A cysteine in a loop, just ahead of a helix that carries a second cysteine, marks this site. The target is a heavy-metal-associated domain-containing protein from the DPANN group, and the binder is an antibody Fv. All structures and binding outcomes here are computed, not measured.

Target: MKKIELNIKGMHCKSCVMVIKDALTEHEGIKDAEVDLKKGKATVLYDEKLIDAAKIENIISKEGYEAKLLK

Starting design: VH: QVQLQQSGAEVKKPGESLKISCKGSGYDFTSSFIGWVRQMPGKGLEWMGIIRPRNSDTRYSPSFQGQVTISADKSISTAYMQWSSLKASDTAMYYCARFSQIRIGGEGPDKVFVYDIWGQGTMVTVSS VL: DIQMTQSPSTLSASVGDRVTITCRASQSDDSDFAWYQQKPGKAPKLLIYQADIRASGVPSRFSGSESGTEFTLTISSLQPDDFATYYCQQLDYAQSTFGQGTKLEIK

The predicted pose of the binder on its target:
Amino acid sequence: MKKIELNIKGMHCKSCVMVIKDALTEHEGIKDAEVDLKKGKATVLYDEKLIDAAKIENIISKEGYEAKLLK
Amino acid sequence: QVQLQQSGAEVKKPGESLKISCKGSGYDFTSSFIGWVRQMPGKGLEWMGIIRPRNSDTRYSPSFQGQVTISADKSISTAYMQWSSLKASDTAMYYCARFSQIRIGGEGPDKVFVYDIWGQGTMVTVSS
Amino acid sequence: DIQMTQSPSTLSASVGDRVTITCRASQSDDSDFAWYQQKPGKAPKLLIYQADIRASGVPSRFSGSESGTEFTLTISSLQPDDFATYYCQQLDYAQSTFGQGTKLEIK
């Protein structure tokens, strides 16, 4: 299990947060996703055997938001 | 051109079933949600519920939970509202509306969800 | 659930007047807020989203504002085409609530 943080740009509503969270948790490799509207950040707990950080970024980008890994 | 086209007006009797439709065109139907709004004659707008056609995730207003069924068939870009047994109090105009992302200011990098496109409405009349 | 209390129910005004319509949300929860115009026999049309941003094609005489749980639609100089009913809406992903509506009548 690994935990990563992402910076997300383009979120400006509660619905934006919920859509991103739903898109992430639809993937079986995602165990938990927290999305903070005010900070523009997501924290994702995932199984590195099932999904990698690049795929997590891609999931968020496909919902129409810019995502960038933080350290 | 983005459009929501609703099925035609209905005249029904109490106890009859009904299924009305809302067909999206000019956009990716699975990229957004479809909400439903009731307007009784001479009255205001009432939010009834919403569906995400991508996965059929459906949410209802507490006032309409158990009263109607919202569904979608994404293969034909269509959402539905269905009654199993109509009542006279179901007489109303029913709108579908697209709940979709738009760019703030039309061209900005930031996005919000809004009800941006509305169907023309389906008038349902239920009387003895 | 958030309740939206819209006032006034009916407003009579003359061409050129400044008019103000108000909605009050029962609580604050970071939900979005919108205003709609509806003419008889027509679907609602989005006027304002995010409380204060005009939708595409909406004349600059329409403006919105927010203070706490109070939301205001202002028409700075009323035109004949502005005869309509106006609705506020609180919205999020899983739920939405409309105000009761304000019928704007031209004197």

Numbering is sequential along each chain. HC and LC mark the antibody's heavy and light chains, and unmarked residues belong to the target. The loop cysteine is Cys13, beside His12; the helix continues through Lys14, Ser15, Cys16, Met18, Val19, Asp22 and Glu26, while Glu63, Gly64 and Tyr65 complete the site. Each trial is compared with the template, the best design so far.

What does HC Gln101Arg + Ile104Asp do in CDR-H3? It is predicted to be neutral. The arginine keeps glutamine's hydrogen bond to Tyr65, rests against that ring and reaches the backbone of Glu63 and Gly64. The aspartate gives up isoleucine's contact with His12, and the loop also loses contacts there and at Gly10. Gains and losses may cancel, and the template stays.

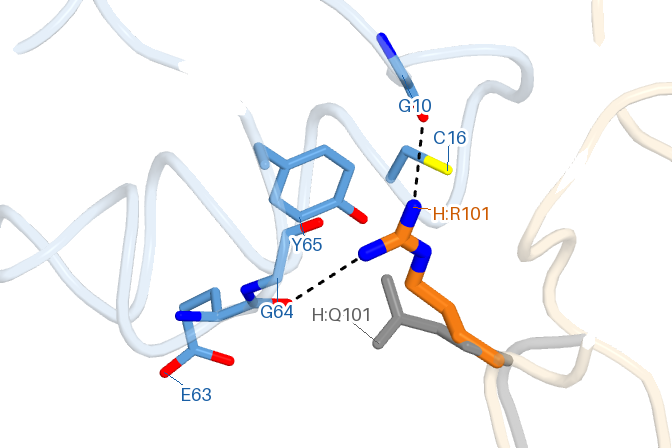
HC Gln101Arg near Glu63, Gly64 and Tyr65, with the old side chain gray, the new one orange and target residues blue. Each close-up shows one of several predicted models, with close polar atoms joined by dashes; the text goes by what most predictions agree on, which may be fewer bonds.

How does HC Asn55Gly + Phe99Ile fare? It underperforms severely in silico, with no reliable placement on the target. In the template, HC Asn55 in CDR-H2 hydrogen-bonds to Glu26 and HC Phe99 in CDR-H3 lies against Ser15. Glycine has no side chain to offer, and branched isoleucine cannot mimic a flat ring; either could be responsible.

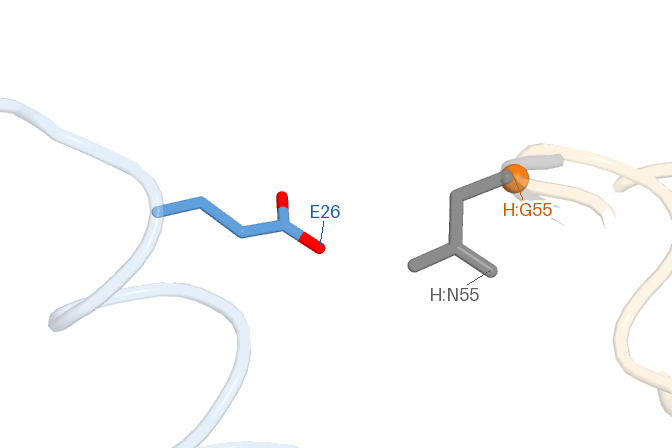
HC Asn55Gly near Glu26, with the variant laid onto the template's pose.

And HC Arg52Ile + Asp110Gly? The pair is predicted to be deleterious. In CDR-H2, isoleucine forfeits arginine's salt bridge to Glu63. In CDR-H3, glycine only grazes Gly10 and His12, where aspartate sat against the histidine. Losing a positive charge facing an acid is a plausible cost, though the substitutions cannot be separated.

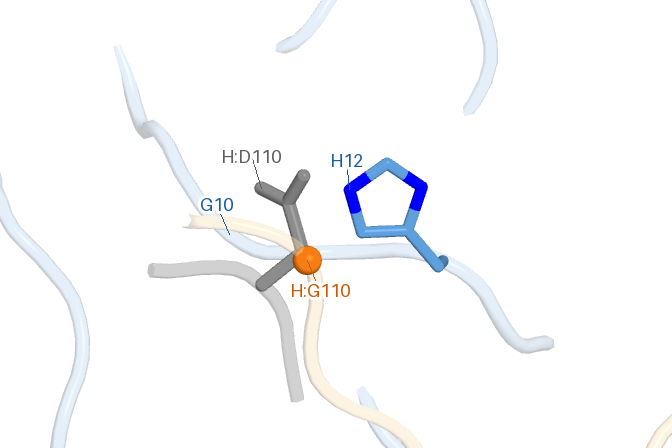
HC Asp110Gly beside Gly10 and His12.

What follows from HC Phe113Trp + LC Asp32Val? The predicted effect is neutral. In CDR-H3, tryptophan retains phenylalanine's contacts with Ser15, Cys16 and Val19, reaches Cys13 and hydrogen-bonds to Tyr65. In CDR-L1, valine meets Cys13 as aspartate did. LC Asp30 gains contacts with Lys14 and Leu37 while LC Tyr93 leaves Ser15. The pair is not kept.

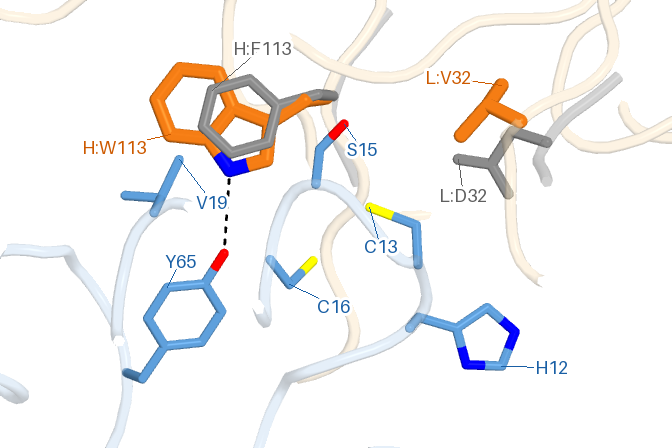
HC Phe113Trp + LC Asp32Val around Cys13, Ser15, Cys16, Val19 and Tyr65.

What about LC Asp32Val alone? It too is predicted to be neutral. Valine preserves the Cys13 contact, suggesting that this position needs no negative charge. Elsewhere, HC Arg52 gains a salt bridge to Asp22, while the hydrogen bonds from HC Asn55 to Glu26 and LC Tyr93 to Asp22 disappear.

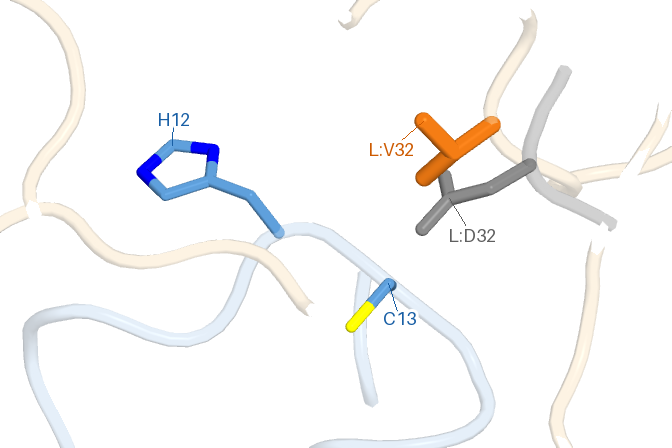
LC Asp32Val next to His12 and Cys13.

How does a ring compare there, in LC Asp32Tyr? It underperforms in silico. Tyrosine keeps the Cys13 contact, leans on His12 and hydrogen-bonds to its backbone, and the shifts elsewhere match those seen with valine. The contacts do not explain the decline, though the ring may be too bulky here.

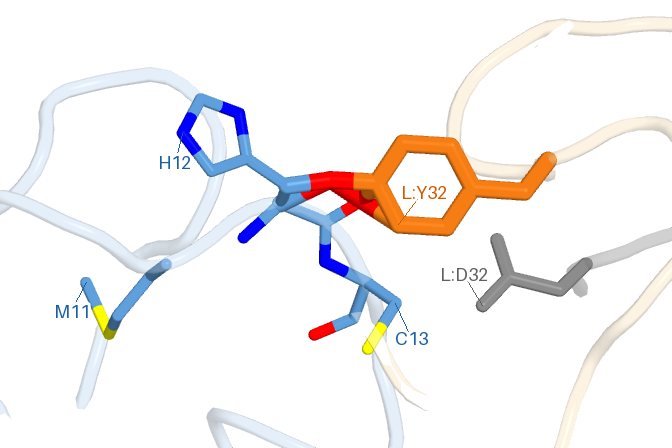
LC Asp32Tyr alongside Met11, His12 and Cys13.

Does HC Pro109Ser change anything? It is predicted to be neutral. Both residues merely brush Gly10 from CDR-H3, so proline's rigidity seems dispensable, and the template is unchanged.

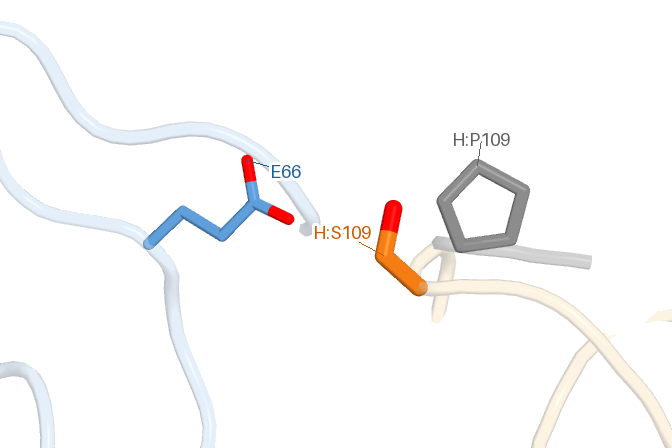
HC Pro109Ser with Glu66.

Where does HC Phe113Leu + LC Asp32Phe lead? The combination is predicted to be deleterious. Leucine still covers Ser15, Cys16 and Val19 and adds Cys13, but the LC phenylalanine loses aspartate's Cys13 contact. HC Arg52 trades Glu63 for Asp22, HC Asn55 loses its hydrogen bond, and the LC Asp92 salt bridge to Lys14 breaks. This fits a dislike of rings at LC 32, although leucine may contribute.

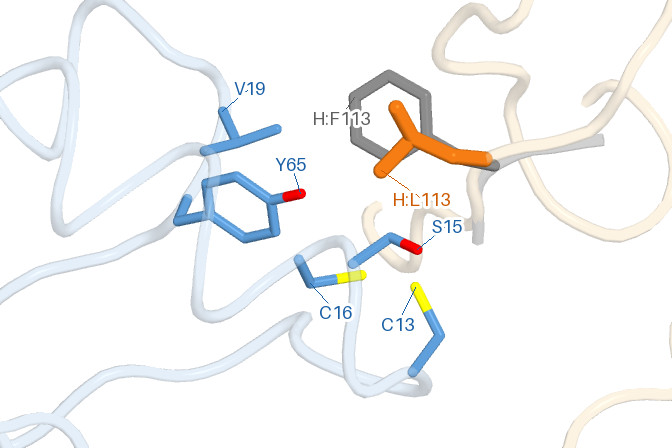
HC Phe113Leu among Cys13, Ser15, Cys16, Val19 and Tyr65.

What happens with HC Phe99Ile + Asp110Ser? The predicted effect is strongly deleterious, and no trustworthy complex emerges. These CDR-H3 positions previously met Ser15 and His12, respectively. Both variants carrying HC Phe99Ile collapse this way, which casts suspicion on losing the ring without isolating it.

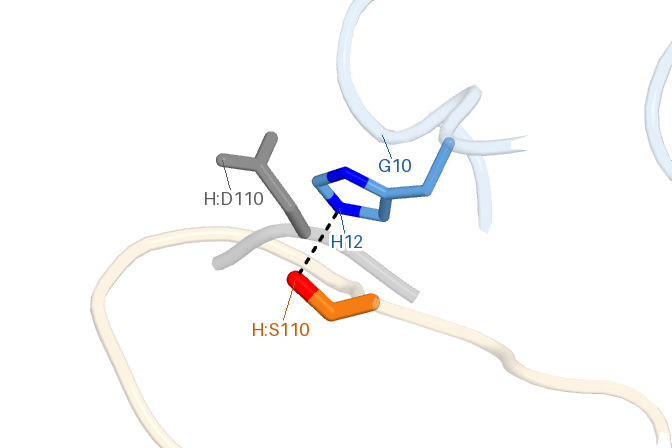
HC Asp110Ser near Gly10 and His12.

How does the longer acid of LC Asp29Glu behave in CDR-L1? Its predicted effect is neutral. Aspartate formed a salt bridge with Lys14, which glutamate scarcely reaches. CDR-L3 contacts rearrange, with LC Tyr93 leaving Ser15 and Val19 for Lys14, and LC Ala94 meeting Met18. That salt bridge appears expendable, but aspartate stays.

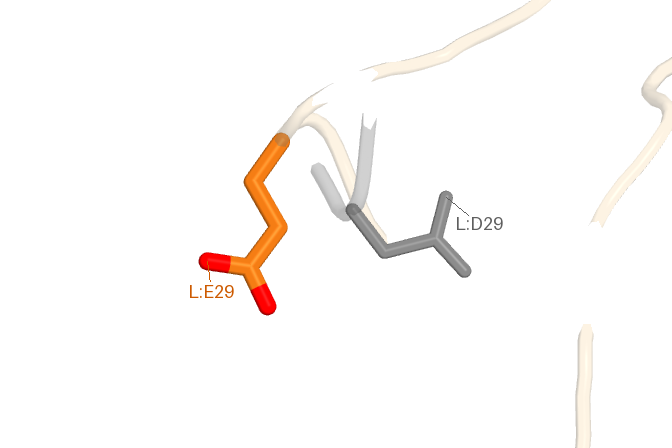
LC Asp29Glu, with the old binder laid onto the new pose and no target residue close enough to draw.

What is the effect of HC Phe33Val in CDR-H1? It underperforms in silico. Phenylalanine lay against Val19, whereas the shorter valine makes no lasting contact; the LC Asp92 salt bridge to Lys14 also goes. Since this substitution stands alone, it suggests that hydrophobic character is insufficient without the reach to cover Val19.

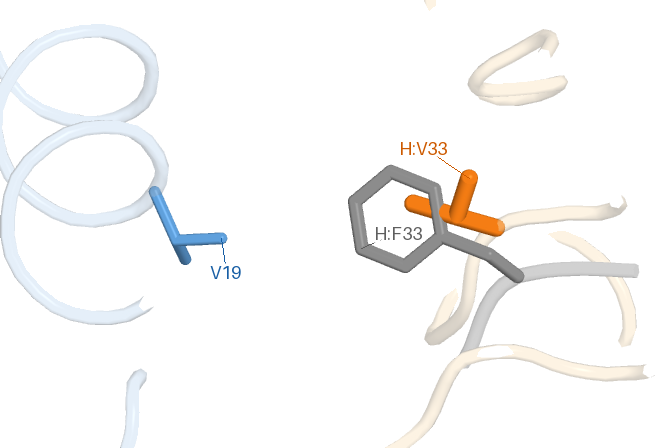
HC Phe33Val opposite Val19.

What comes of LC Asp30Gly + Ala55Tyr? The pair outperforms the template in silico and replaces it. In CDR-L1, aspartate only skimmed Lys14 and Lys38, and glycine skims just Lys14. In CDR-L2, neither alanine nor tyrosine holds the target. LC Asp92 gains Met18 while LC Tyr93 loses Ser15. These contacts hardly explain the gain, which might reflect loop conformation.

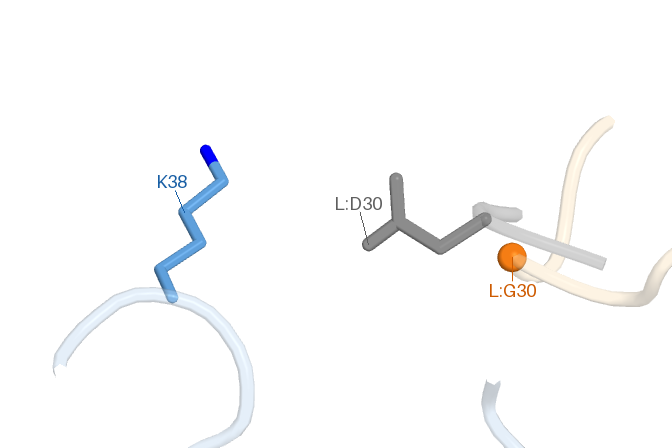
LC Asp30Gly near Lys38.

How does HC Arg52His + Asp110Val compare? It underperforms badly in silico, leaving no dependable binding pose. Histidine is shorter than arginine and mostly uncharged, a poor substitute in the Glu63 salt bridge, while valine replaces the polar group beside His12. Changing these positions together has again proved costly, with the blame unresolved.

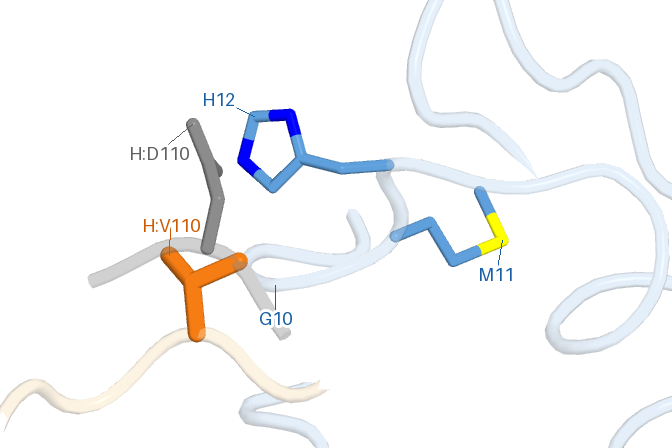
HC Asp110Val beside Gly10, Met11 and His12.

What does HC Phe113Trp do by itself? It is predicted to be beneficial and joins the template. The indole keeps phenylalanine's contacts with Ser15, Cys16 and Val19 and adds a hydrogen bond to Tyr65, plausibly through its ring NH. The earlier neutral result came with LC Asp32Val and a different template, so the benefit may depend on context.

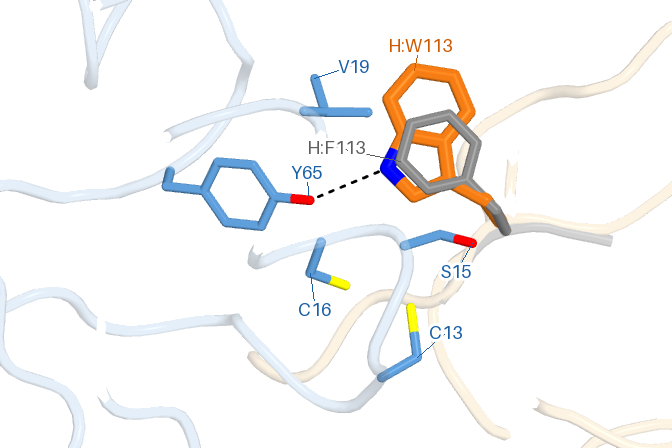
HC Phe113Trp among Cys13, Ser15, Cys16, Val19 and Tyr65.

And what of HC Asp57Leu + Gly105Asn? It outperforms the template in silico, and both substitutions are kept. In CDR-H2, aspartate sat close to the like-charged Asp22; leucine rests against that residue without repulsion. HC Asn55 settles against Glu26, while LC Asp92 leaves Met18. HC 105 in CDR-H3 has no steady contact before or after, so charge relief is the likelier explanation, though it is not isolated.

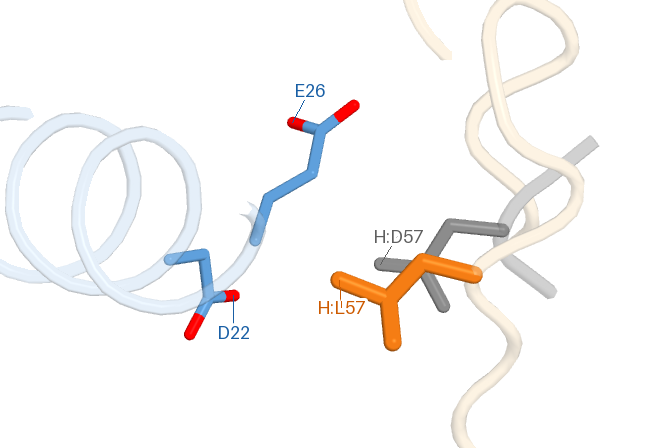
HC Asp57Leu near Asp22 and Glu26.

The best design overall thus carries HC Asp57Leu + Gly105Asn + Phe113Trp and LC Asp30Gly + Ala55Tyr. It far outperforms the starting design in silico, with a confidently modelled interface.

Final design: VH: QVQLQQSGAEVKKPGESLKISCKGSGYDFTSSFIGWVRQMPGKGLEWMGIIRPRNSLTRYSPSFQGQVTISADKSISTAYMQWSSLKASDTAMYYCARFSQIRINGEGPDKVWVYDIWGQGTMVTVSS VL: DIQMTQSPSTLSASVGDRVTITCRASQSDGSDFAWYQQKPGKAPKLLIYQADIRYSGVPSRFSGSESGTEFTLTISSLQPDDFATYYCQQLDYAQSTFGQGTKLEIK

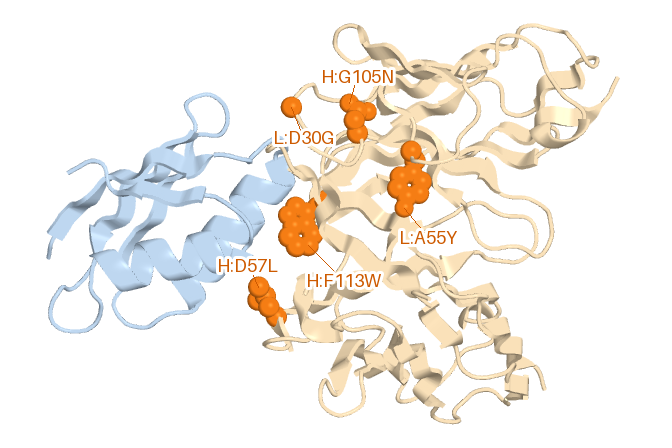
The final complex, with the target pale blue, the binder pale orange and the side chains that differ from the start as orange spheres.

What does this target want? The predictions favor aromatic cover for its helix: tryptophan at HC 113, also bonding to Tyr65, phenylalanine at HC 33 over Val19, and probably phenylalanine at HC 99 against Ser15. They favor an uncharged residue such as leucine at HC 57, with arginines at HC 52, 54 and 59 meeting the acidic Glu63, Glu26 and Asp22. The best model also keeps HC Asp110 against His12, LC Asp92 paired with Lys14 and LC Tyr93 along the helix, though none was changed alone. Beside Cys13, LC 32 does best with a compact side chain. The predictions argue against a ring there, a short side chain at HC 33, replacing HC Arg52 and HC Asp110 together, and, more tentatively, an acid facing Asp22.